User: What is the target?

Reply: It is a CGGC domain-containing protein, possibly just one domain of it. The site combines a helical stretch with a nearby strand, and the binder is a nanobody.

User: Here is the target: MIFTNSLKYGDVVSKLDKEKDTITIVGCNGCVRASGAGGPEKMKELALKLRSDGCNVVDGYMLPVTCVESYIYKAKLSPNVNTVIALTCSAGFFNIKKNFSHVKVVESVEDIGLLVADANTGIIKVVMPYEKHKDKLGEEYIMGSDGKDKVVEKQIPMELEV

And the starting nanobody: QVQLVESGGGLVQPGGSLRLSCAASGFTFSDYYMAWFRQAPGKEREGVSWLNDDGDDKTYVDSVKDRFTISRHNANNTVYLQMNMLKPEDTAIYYCAAIGVDFGGGRFRFIEYWGQGTQVTVSS

How do they meet?

Reply: Mostly through the nanobody's CDR3, which lies against the target's P40 to S52 helix and runs along D59 to M62. Numbering is sequential along each chain, with no antibody scheme. Swaps are always in the binder, and the residues they touch are the target's. Every structure and binding outcome here is computed, with no measurement behind it.

User: Take Y33L, D53Y, F103I and E112D. Y33 touches L48, binder D53 has no steady partner, F103 covers P40, M43 and M62, and E112 forms a salt bridge with R51. Is this candidate likely to be stickier?

Reply: No, likely far less sticky. It has no reliable modelled placement. Losing two rings and shortening the acid may weaken several anchors, but no single swap can be blamed.

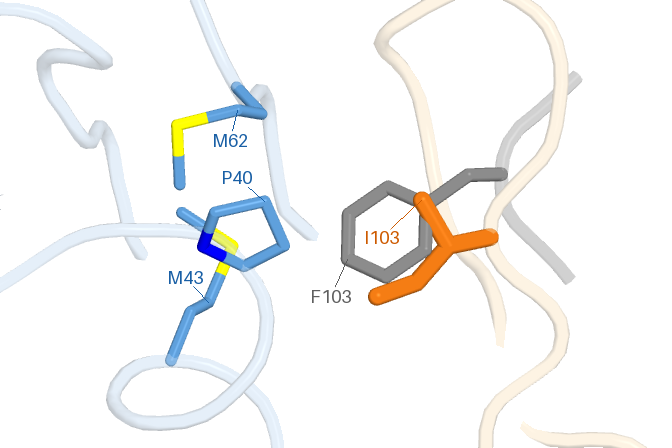
F103I beside target P40, M43 and M62, with the old side chain gray, the new one orange and target residues blue. In every panel, a dashed line is a polar contact in that particular model; a bond that most other predictions lack is treated as absent in the text.

User: F110 lies against A47, L48, R51, V57 and V58. Does F110N hold on as well as the start?

Reply: Yes, about as well, by prediction. N110 stays against R51 and V58 and hydrogen-bonds to R51 and the V57 backbone. These polar contacts may make up for the ring. The start remains the working design.

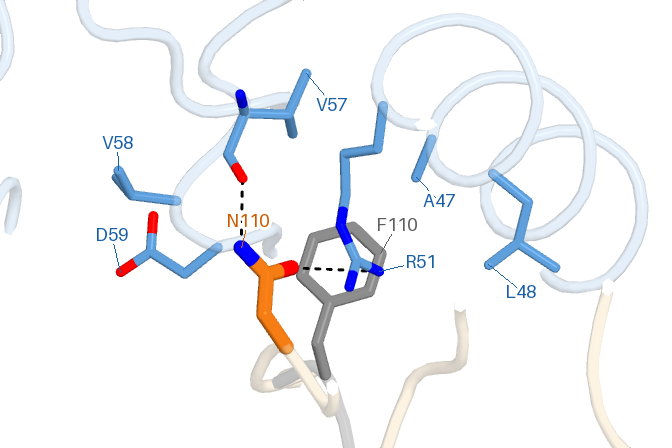
F110N with target A47, L48, R51 and V57 to D59.

User: D31 grazes K44, and V101 rests against it. Is D31W with V101T predicted to bind more strongly?

Reply: No, it appears to bind far more weakly, with no dependable pose. Removing an acid near the lysine, or making its nonpolar neighbour polar, could each be costly.

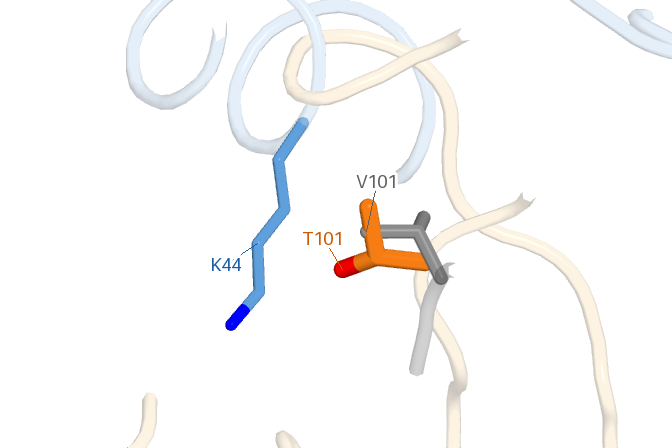
V101T near target K44, overlaid on the earlier design's pose.

User: Say whether Y33F with F110I hurts or helps. Y33 touches L48, and F110 spans the patch from A47 to V58.

Reply: Neither, in the prediction, so neither swap is kept. F33 still meets L48, suggesting the hydroxyl is dispensable. I110 reaches only R51 and V57, while new contacts from binder W50 and I99 may compensate.

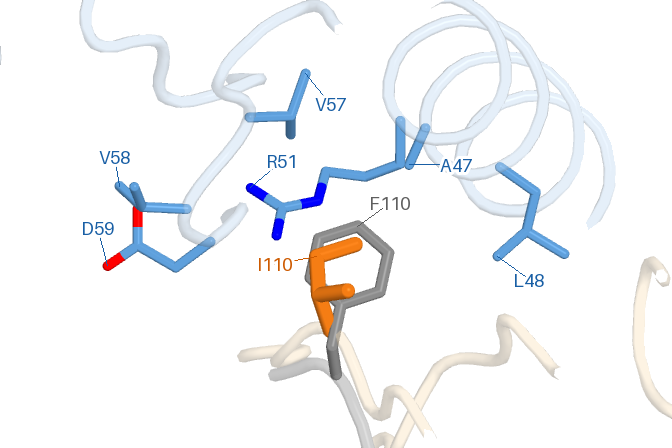
F110I with target A47, L48, R51 and V57 to D59.

User: Consider Y33R, R107Q, F108L and F110L. Y33 and F110 sit as before, R107 pairs with D59 and touches Y61, and F108 covers M43, A47, D59 and G60. Where does this land relative to the working design?

Reply: Below it, as computed. R33 still meets L48, and L108 keeps the ring's partners and its backbone bond to G60. But Q107 trades the salt bridge for a hydrogen bond to Y61, and L110 touches only R51. Those losses may add up.

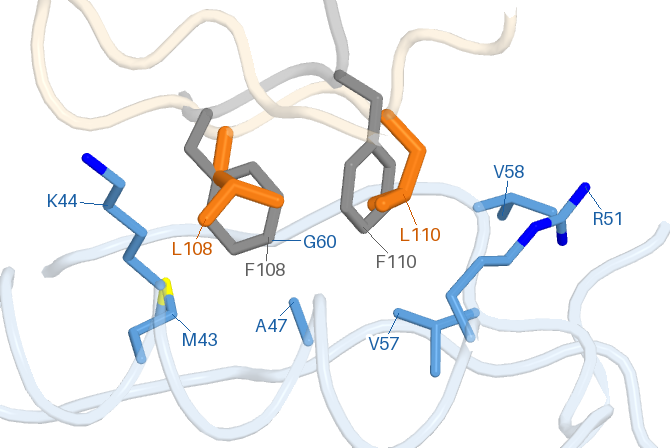
F108L and F110L with target M43, K44, A47, R51, V57, V58 and G60.

User: Y33 leans on L48. Is Y33W alone likely to make the binder stickier?

Reply: Yes, likely stickier. W33 keeps L48 and extends to K49 and S52, so the larger ring probably covers more of the helix face. This becomes the working design.

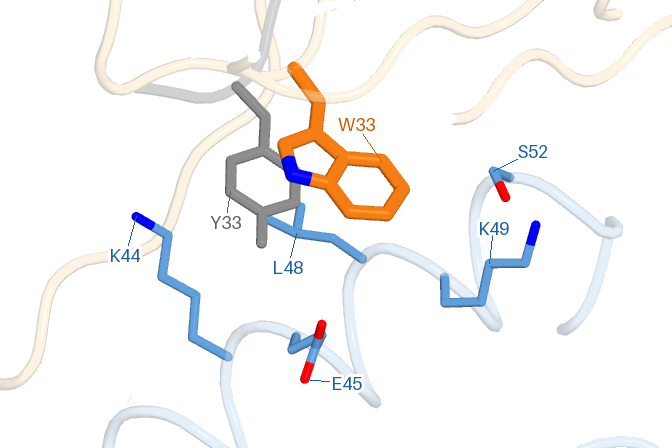
Y33W with target K44, E45, L48, K49 and S52.

User: V101 now touches K44 and L48, F103 meets P40 and M43, R107 holds D59 and Y61, and F108 lies between helix and strand. With V101L, F103Y, R107Y and F108L, does the binder hold on as well?

Reply: No, it is expected to hold on much less well, and its position is uncertain. Tyrosine cannot reproduce the salt bridge to D59, though any of these CDR3 changes might contribute.

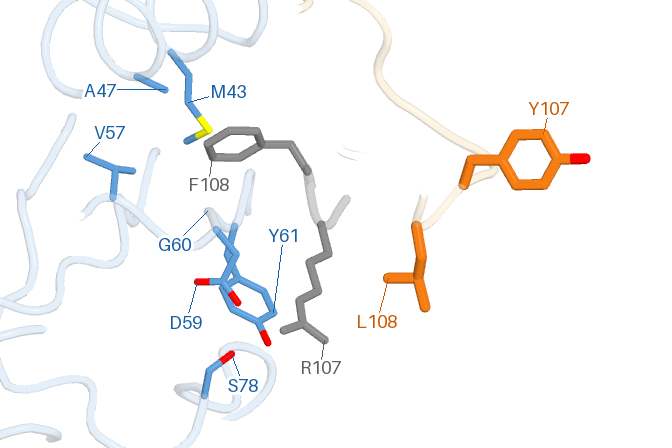
F108L and R107Y, overlaid on the earlier pose, with target M43, A47, V57, D59 to Y61 and S78.

User: W33 covers L48, K49 and S52, and I99 touches L48. Is W33Y with I99D predicted to bind more strongly?

Reply: No, it appears far weaker. D99 keeps L48 and gains a salt bridge to R51, but Y33 reaches only L48, and binder F103 loses M43. The new charge pair may not repay the cost of placing a short acid against a leucine.

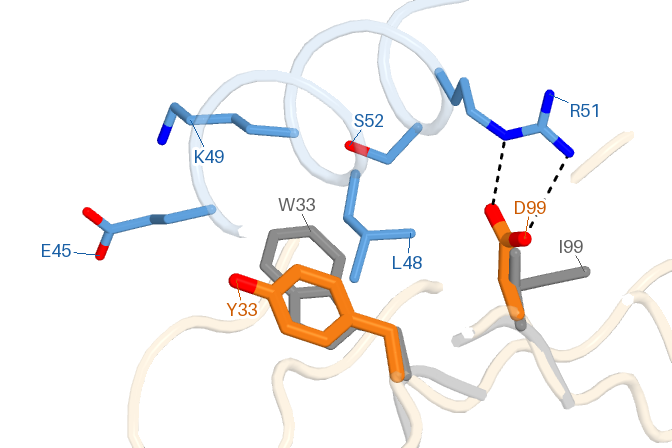
W33Y and I99D with target E45, L48, K49, R51 and S52.

User: Pair W33Y with G104E instead. W33 has the same helix contacts, and G104 has no steady partner. Does that hurt or help?

Reply: Neither, by prediction, and W33 stays. Y33 again meets only L48, and E104 finds no lasting partner. The contacts don't explain why giving up tryptophan costs so little here, but the result points toward I99D as the previous candidate's main problem.

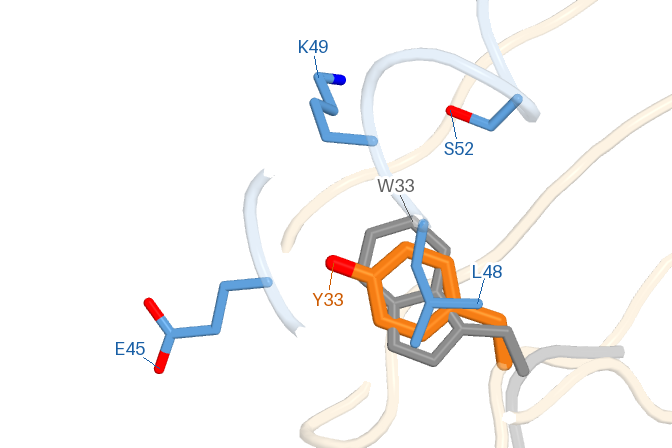
W33Y with target E45, L48, K49 and S52.

User: I99 rests on L48. Where does I99E alone land?

Reply: Far below the working design in the prediction, without a trustworthy pose. In these surroundings, trading a nonpolar contact for a charge seems costly, though no modelled contacts confirm why.

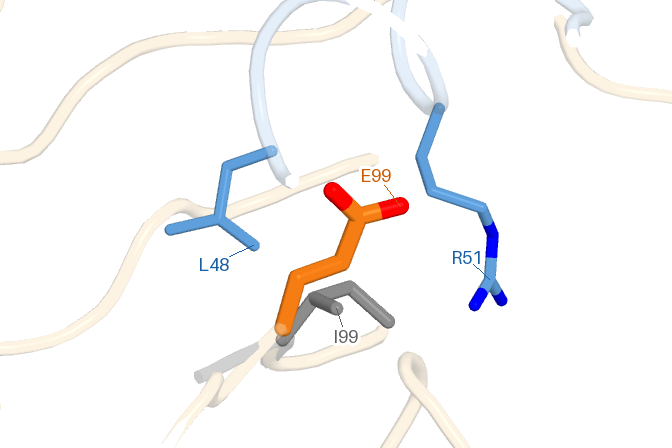
I99E near target L48 and R51, overlaid on the earlier pose.

User: T59 brushes the target's K49, S52 and D53, and E112 pairs with R51. Are T59S and E112Q likely to make it stickier?

Reply: No, likely less sticky. S59 only brushes target D53, Q112 just grazes R51, and binder D31 loses its backbone hydrogen bond with K44. Neutralizing the acid is a plausible cause, although it is not isolated.

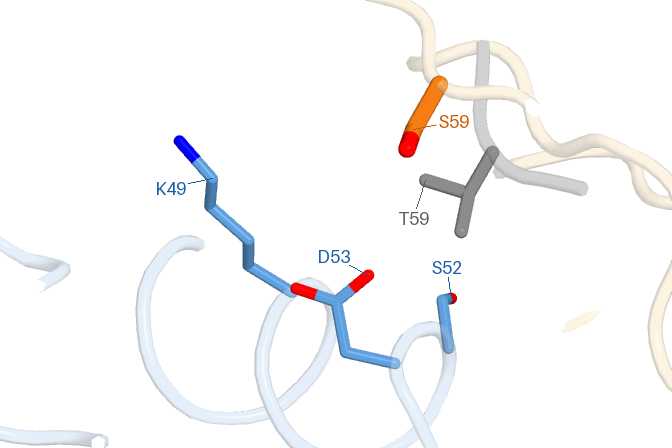
T59S with target K49, S52 and D53.

User: D54 has no steady contact, and F103 touches P40 and M43. Does D54K with F103W hold on as well?

Reply: Yes, and even better, as modelled. W103 adds M62, while K54 stays without a partner. A broad ring should suit this proline and methionine patch, though the charge reversal may also matter. Both swaps enter the working design.

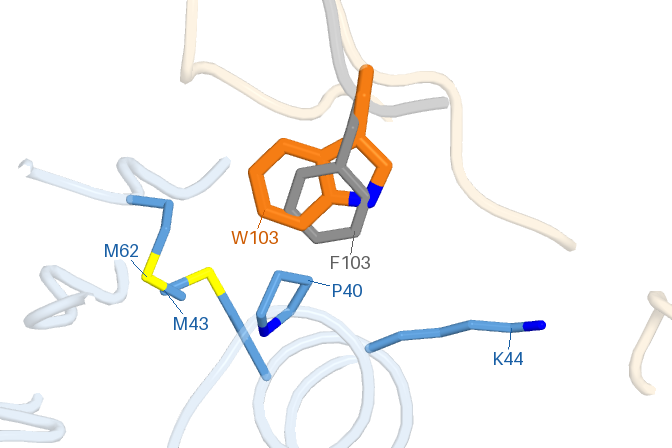
F103W with target P40, M43, K44 and M62.

User: I99 touches L48, and W103 spans P40, M43 and M62. Is I99W with W103L predicted to bind more strongly?

Reply: No, it appears to bind more weakly. W99 meets L48 and R51, but L103 retains only P40, and binder W50 loses R51. Uncovering the methionines may outweigh any gain at 99.

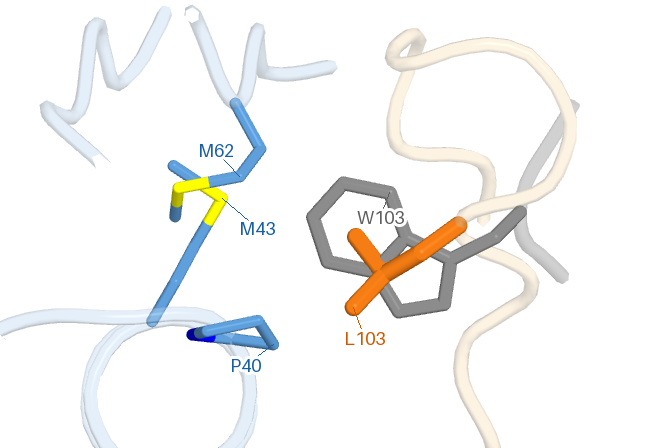
W103L with target P40, M43 and M62.

User: Say whether Y32F, I99E, G104E and R109T together hurt or help. Of the old residues, only I99 has a steady contact, with L48.

Reply: They are predicted to help, and all join the working design. E99 lies along L48 and R51 and forms a salt bridge with the arginine. F32 grazes K44, T109 grazes D59, and E104 has no steady partner. Since I99E fared badly alone, its value seems to depend on the accompanying swaps or the earlier K54 and W103. The contacts don't reveal which.

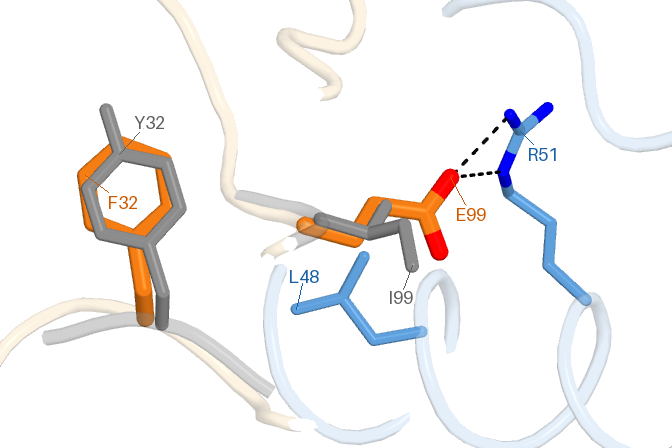
I99E and Y32F with target L48 and R51.

User: Take V101R, W103V, F110M and E112H. V101 touches K44, W103 covers P40 and the methionines, F110 spans its patch, and E112 pairs with R51. Where does this land?

Reply: Far below the working design, as computed. M110 keeps the ring's contacts and adds a backbone bond to V58. However, V103 loses its patch, H112 only grazes R51, and R101 puts a positive charge against K44. Lost coverage and poorer charge matching probably combine.

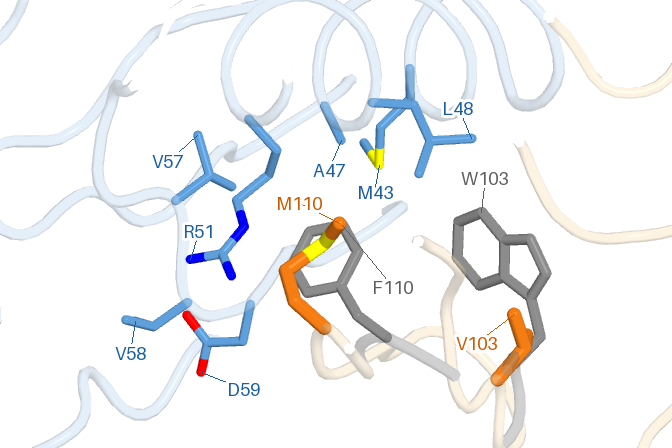
F110M and W103V with target M43, A47, L48, R51 and V57 to D59.

User: D31 makes a backbone hydrogen bond with K44, and F110 touches A47, L48, R51, V57 and V58. Are D31Y and F110Q likely to make it stickier?

Reply: No, likely much less sticky. Y31 keeps the bond, but Q110 touches only R51, and binder E99 loses both L48 and its salt bridge. Glutamine shows none of the hydrogen bonds that asparagine made, which may matter, as may losing the acid at 31.

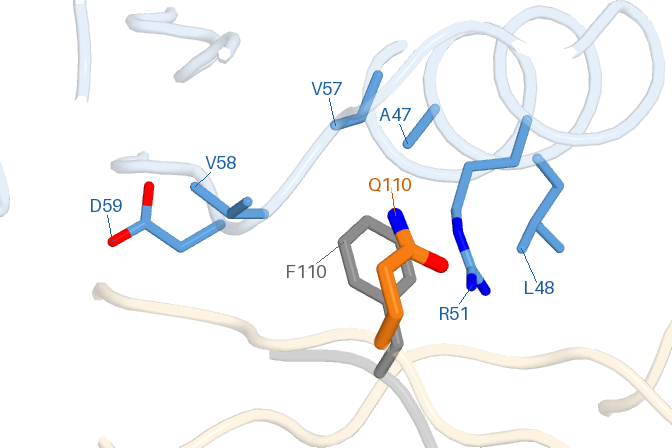
F110Q with target A47, L48, R51 and V57 to D59.

User: Which design is best overall?

Reply: The one carrying Y32F, Y33W, D54K, I99E, F103W, G104E and R109T. It is predicted to bind far better than the start, with a confidently modelled interface.

Its sequence is: QVQLVESGGGLVQPGGSLRLSCAASGFTFSDFWMAWFRQAPGKEREGVSWLNDKGDDKTYVDSVKDRFTISRHNANNTVYLQMNMLKPEDTAIYYCAAEGVDWEGGRFTFIEYWGQGTQVTVSS

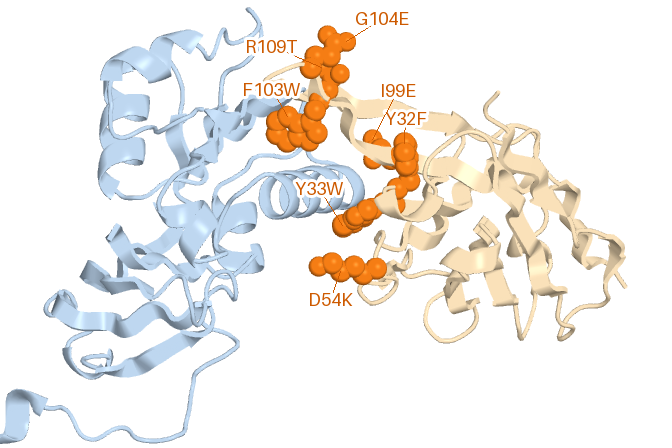
The final complex, with the target pale blue, the binder pale orange and side chains that differ from the start as orange spheres.

User: What does this target want from a binder?

Reply: The predictions favor broad rings over its nonpolar surfaces: tryptophan at binder 33 against L48 and K49, and tryptophan at 103 over P40, M43 and M62. Binder G106 and F108 pair through their backbones with the target strand. F110 covers the patch between helix and strand, although asparagine is tolerated there, as is isoleucine alongside Y33F.

They also favor matched charges, with binder R107 facing target D59 and binder E112 facing target R51. E99 can join that pairing, but only in suitable surroundings.

They argue against introducing an acid at 99 on its own. More tentatively, since these swaps come in groups, they disfavor shrinking 103, giving up R107 or E112, and replacing D31 or V101 near the target's K44.